Student: The target is phosphoribosylglycinamide formyltransferase from Actinomycetes: MPHPIAFDDDDPLLGRVRTIALALPDATEVVAHGRPTFRCGKMFGTYGGSVKGGERHDQSVLFIPDDAERDALVDDPRFFLPAYVGVYGWLGLLLDKKTDWDEVAELLDASYRHVAPKKSLAKLPPL

The starting minibinder is: SERERIRRLVELFLEGRYDEVEEYFKELVRAGEVKPAVVRAYRILRRGERGDPEAVAAKARALAR

Folding the sequences together gives this model.
């Protein structure tokens, strides 16, 4: 049975995430398990996820945080530990009308740098 | 204060003391003394080690208001 689609293509929060993620060099979008995933070969982001223990957050973004930040982010109620990828160190950020999109861009840039090959990294402007 | 914590991170960064930027941030995390602005400032500094130091510092300082 195919995975049910767990996102609305017209979701304005998804639109904001797509704009950020797909601006990164060589980034592509692939729908996997009913959710948009963002990849540079390897996955660096996903729109939507479930909390470990079952609750769904369809309006969220999953990303790979830096190790030093993880404990601080886990204590922030805007973030959650997603099922499945959480065991590999991923976190999710709840999205809403108050979302700081500069913060989302910082998180996705950092996540992208964890997976992107040297050729793609070389295309990024310096910070 | 959060302003003081960001100022200290930026000071260490501008002096090229990058291991101390990370160590100080980890101390704040262990003490439960980090708010989103401090985490974001740390991320900007950590990712900006190969950038223009003054431009990176300015971005981190802006989070202190």

Tutor: All the structures and binding effects we discuss are computed predictions, not laboratory measurements.

Student: With R43Q and R47L in the binder, is binding tightened or loosened?

Tutor: Greatly loosened, the prediction says. Binder Arg43 originally forms salt bridges with target Glu69 and Glu106, and binder Arg47 with target Asp66. Removing both positive charges from helix 3 probably costs attraction to this acidic surface. The starting design remains our reference.

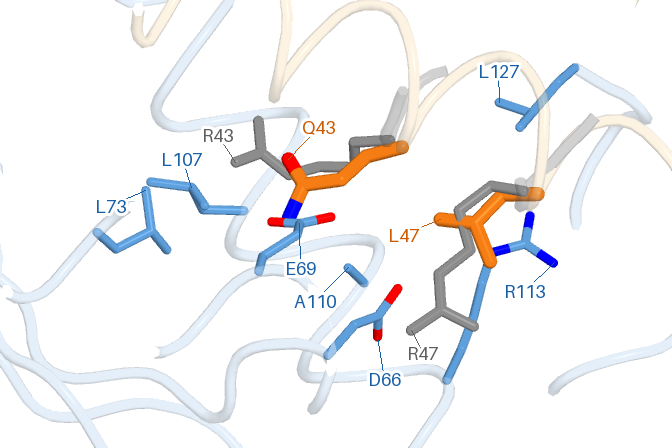
R43Q and R47L overlaid on the earlier pose, with old side chains gray, new ones orange, and target residues, including Asp66 and Glu69, blue. Only one of the repeated predictions is pictured each time, with dashes for its possible hydrogen bonds; some don't hold up in repeat predictions, and the text doesn't count them.

Student: In which direction do V38I and K59E push binding?

Tutor: Steeply downward, as modelled. Binder Val38 has no stable target contact and Lys59 only grazes target Leu127, so the old contacts explain little, and the new design cannot be placed reliably.

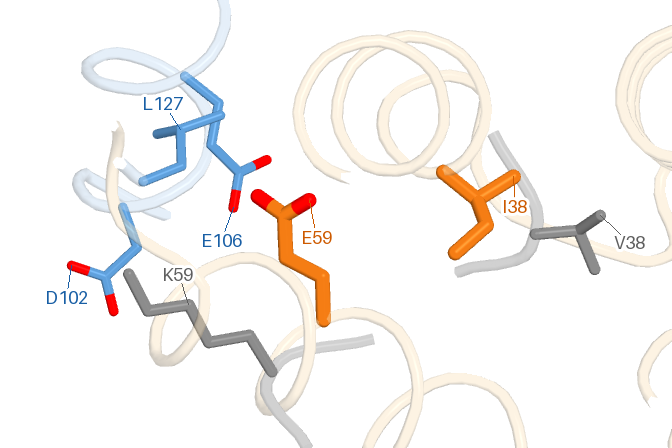
V38I and K59E on the earlier pose, with target Asp102, Glu106 and Leu127.

Student: Evaluate F25R with V29I: better binder, worse, or equivalent?

Tutor: A much worse predicted binder. On binder helix 2, Phe25 rests against target Ala68 and Glu69, with binder Val29 at the patch's edge. Losing the aromatic ring may be what unsettles the complex, but isoleucine could contribute.

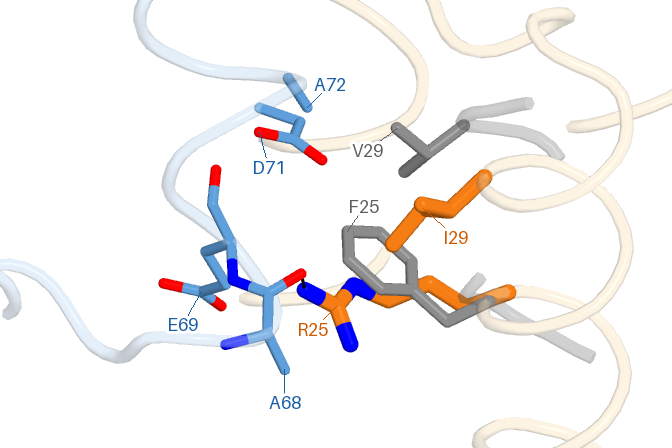
F25R and V29I with target Ala68, Glu69, Asp71 and Ala72.

Student: Do V21L and Y42F tighten binding or loosen it?

Tutor: They loosen it in the prediction, leaving the pose uncertain. Binder Tyr42 lies against target Ala68 and Glu69, while binder Val21 makes no lasting contact. Either the missing hydroxyl or the bulkier leucine could be responsible.

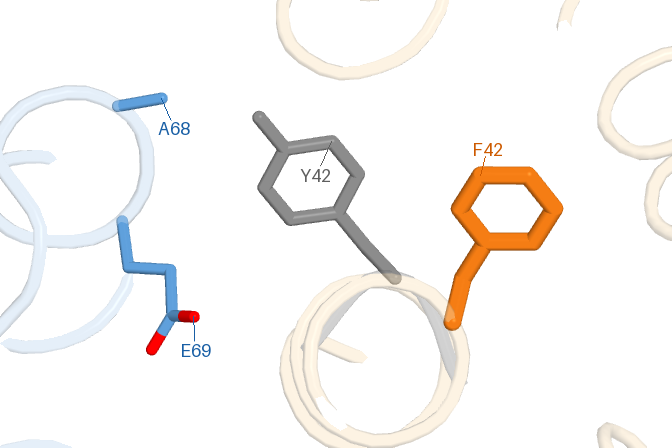
Y42F on the earlier pose, with target Ala68 and Glu69.

Student: Which way do V34N and P36T move binding?

Tutor: Strongly upward, as computed, and this design becomes the reference. In the binder's loop, Asn34 touches target Ala72 as valine did. Binder Pro36 only brushed target Asp76 and Arg78, whereas Thr36 hydrogen-bonds to that arginine. The bond plausibly helps, though neither substitution is tested alone.

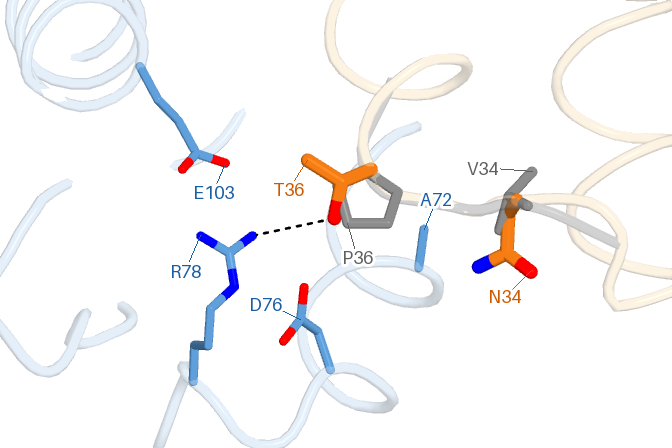
V34N and P36T with target Ala72, Asp76 and Arg78.

Student: Does Y42E make a better, worse or equivalent binder?

Tutor: Far worse, by prediction. Binder Glu42 gives up the tyrosine's packing against target Ala68 and Glu69, and binder Phe25, Val29 and Asn34 lose contacts too, despite some gains elsewhere. The acidic patch probably repels a carboxylate.

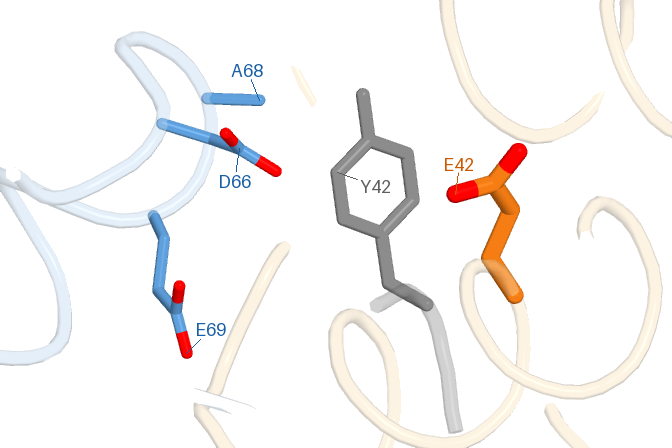
Y42E with target Asp66, Ala68 and Glu69.

Student: With V29I and I44R, is binding tighter or looser?

Tutor: Much looser, the model suggests, with no dependable pose. Binder Val29 sits against target Asp71 and Ala72, while binder Ile44 skims target Glu106 and Leu127. Isoleucine may crowd position 29, but its effect is again tangled with another substitution's.

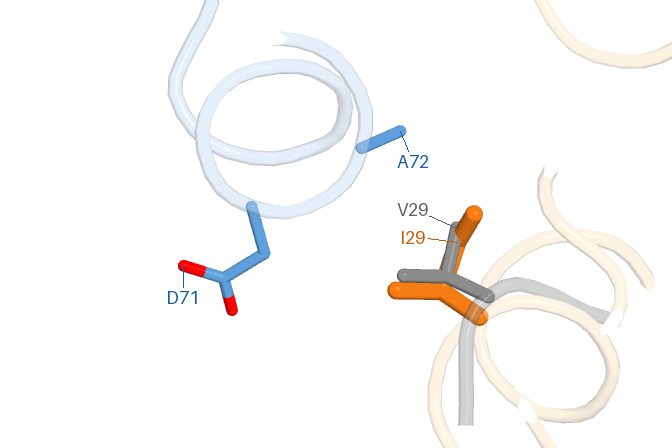
V29I with target Asp71 and Ala72.

Student: Where do V29R and R50Q push binding?

Tutor: Predicted binding falls sharply. Binder Arg50 has no consistent target partner, so suspicion falls on position 29, where a long arginine may not fit against target Asp71 and Ala72. Without a trustworthy pose, that remains a guess.

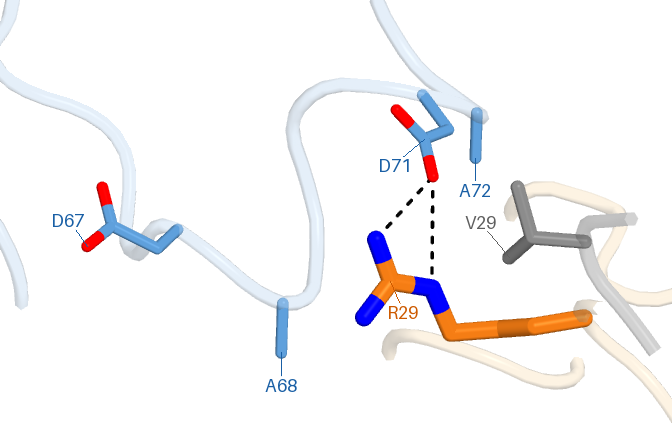
V29R with target Asp67, Ala68, Asp71 and Ala72.

Student: How does I44F rate: better, worse or equivalent?

Tutor: Worse, as modelled. Binder Phe44 packs against target Glu106, which isoleucine hardly reached. Binder Arg46 also gains a salt bridge to target Asp66, and binder Val56 meets target Leu127. These added contacts don't explain the decline.

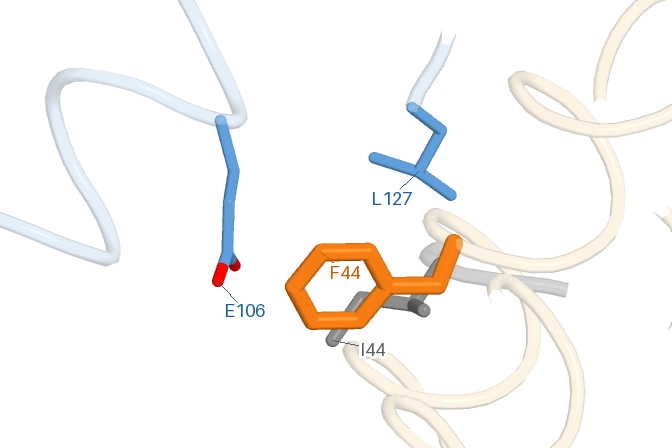
I44F with target Glu106 and Leu127.

Student: Is binding tightened or loosened by R46N and R47E?

Tutor: Greatly loosened, going by the prediction. In the reference, binder Arg46 grazes target Asp66, and binder Arg47 lies against the like-charged target Arg113. Glutamate might seem a better neighbor there, but the substitutions together make helix 3 more negative, which probably suits this acidic site poorly.

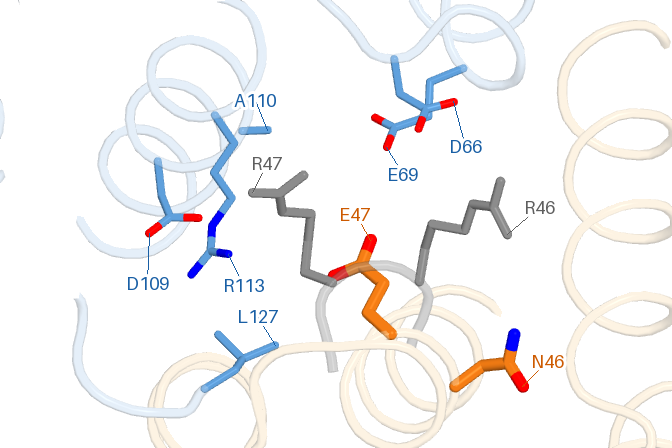
R46N and R47E on the earlier pose, with target Asp66, Asp109 and Arg113.

Student: In which direction do R40Y and R47H take binding?

Tutor: Far downward in the model, and no clear pose emerges. Binder Arg40 forms salt bridges with target Asp100 and Glu106, which neutral tyrosine cannot replace. That is a likely cause, although histidine may share the blame.

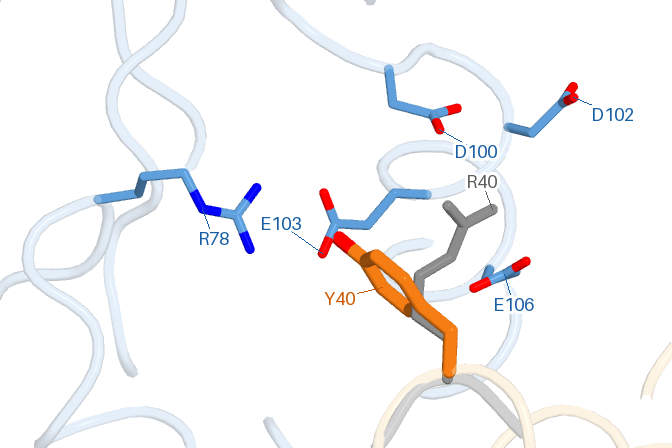
R40Y on the earlier pose, with target Asp100, Glu103 and Glu106.

Student: Evaluate R47W: better, worse or equivalent?

Tutor: A better predicted binder, and the new reference. Binder Trp47 lies against target Ala110, Arg113 and His114. Its broad, neutral ring apparently adds packing while removing a positive charge from beside the target's arginine.

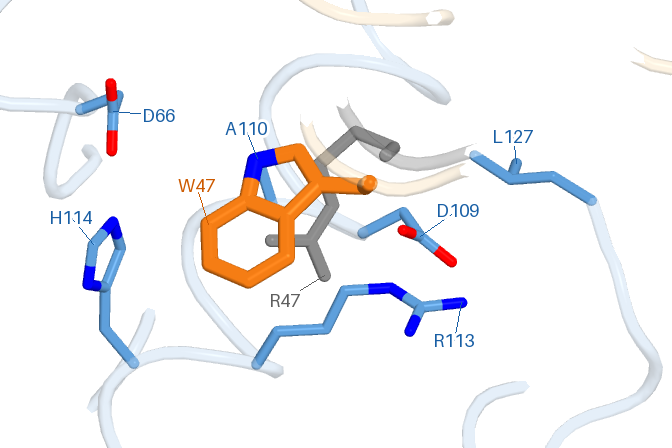
R47W with target Ala110, Arg113 and His114.

Student: Do V29D and R43Y tighten or loosen binding?

Tutor: They are predicted to loosen it severely. Tyrosine cannot reproduce binder Arg43's salt bridges to target Glu69 and Glu106, and aspartate puts a charge where binder Val29 met target Ala72. Either could explain why the design finds no settled position.

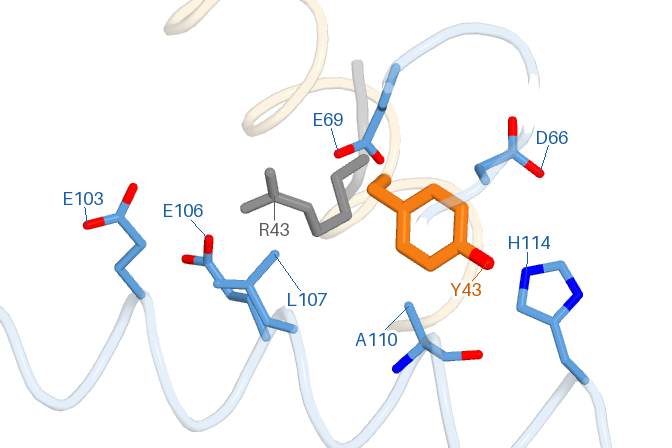
R43Y on the earlier pose, with target Glu69, Glu106 and Leu107.

Student: Which way does binding go with Y42F and W47R?

Tutor: Sharply downward, as computed. Binder Phe42 still touches target Ala68 and Glu69, but binder Phe25 loses both. The restored Arg47 pairs with target Asp109, yet sits near target Arg113. Undoing the tryptophan presumably explains part of the drop, and its size suggests that the tyrosine's hydroxyl matters too.

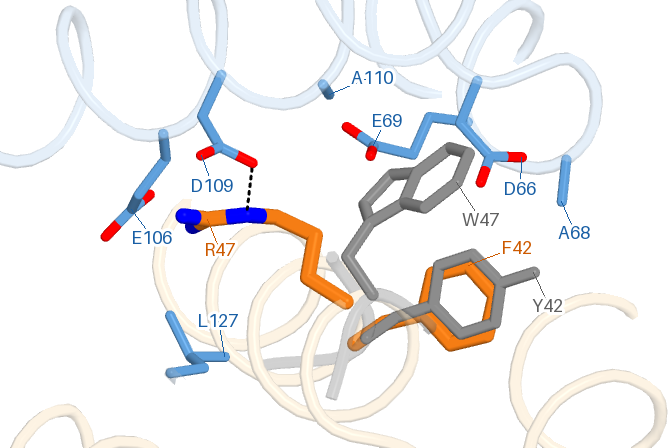
Y42F and W47R with target Ala68, Glu69, Asp109 and Ala110.

Student: Is the binder better, worse or equivalent with W47R and G51E?

Tutor: Better, by prediction, so it becomes the reference. Binder Gly51 scarcely reached target Pro126, whereas Glu51 packs against target Pro126 and Leu127 and hydrogen-bonds to the latter's backbone. Binder Arg47, still near target Arg113, forms a salt bridge with target Asp109 and a hydrogen bond to target Pro125's backbone. W47R alone would simply restore the previous reference, so the gain points to Glu51, probably through holding the target's tail.

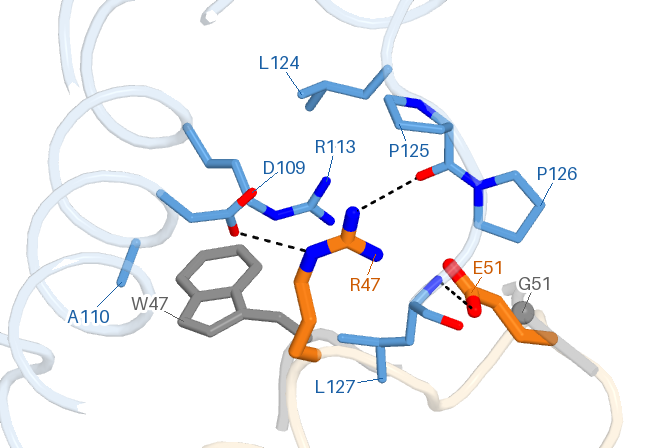
W47R and G51E with target Asp109, Arg113, Pro125, Pro126 and Leu127.

Student: With F25Y and R47D, is binding tightened or loosened?

Tutor: Much loosened, by the look of the prediction, with no reliable pose. Aspartate would face target Asp109 with a like charge where binder Arg47 made a salt bridge. The hydroxyl added to binder Phe25 might also disturb packing against target Ala68 and Glu69.

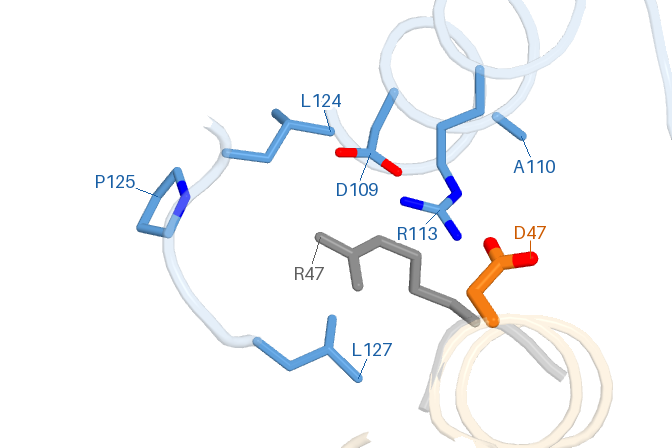
R47D on the earlier pose, with target Asp109, Arg113 and Pro125.

Student: Which design is best overall?

Tutor: The one carrying V34N, P36T and G51E, with a confidently modelled interface and far better predicted binding than the start: SERERIRRLVELFLEGRYDEVEEYFKELVRAGENKTAVVRAYRILRRGEREDPEAVAAKARALAR

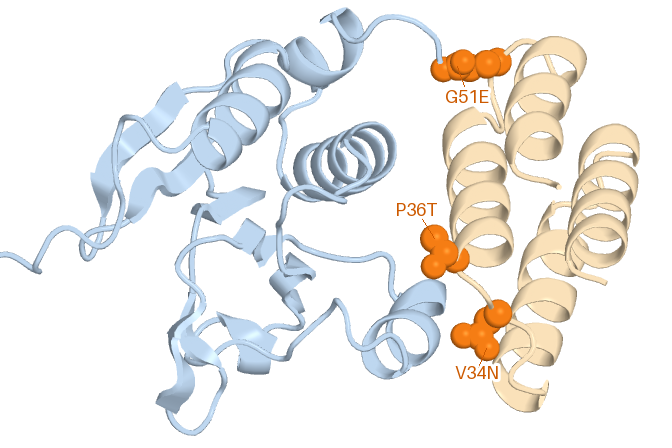
The final complex, target pale blue and binder pale orange, with the V34N, P36T and G51E side chains as orange spheres.

Student: What does this target want from a binder?

Tutor: The predictions favor positive charge along binder helix 3, with Arg40 and Arg43 meeting the acidic group of target Glu69, Asp100 and Glu106. They favor aromatic Phe25 and Tyr42 on the binder against target Ala68 and Glu69, and a compact binder Val29 beside target Ala72.

At the edges, they favor binder Asn34 with Thr36, which hydrogen-bonds to target Arg78, and binder Glu51 against the target's tail. Binder position 47 does well as tryptophan, or as arginine alongside Glu51. Tryptophan with Glu51 is untested.

They argue against acids at binder positions 42 and 47, larger or charged residues at 29, and losing the central arginines or Tyr42's hydroxyl. Most of those warnings come from paired substitutions, so the individual causes remain inferences.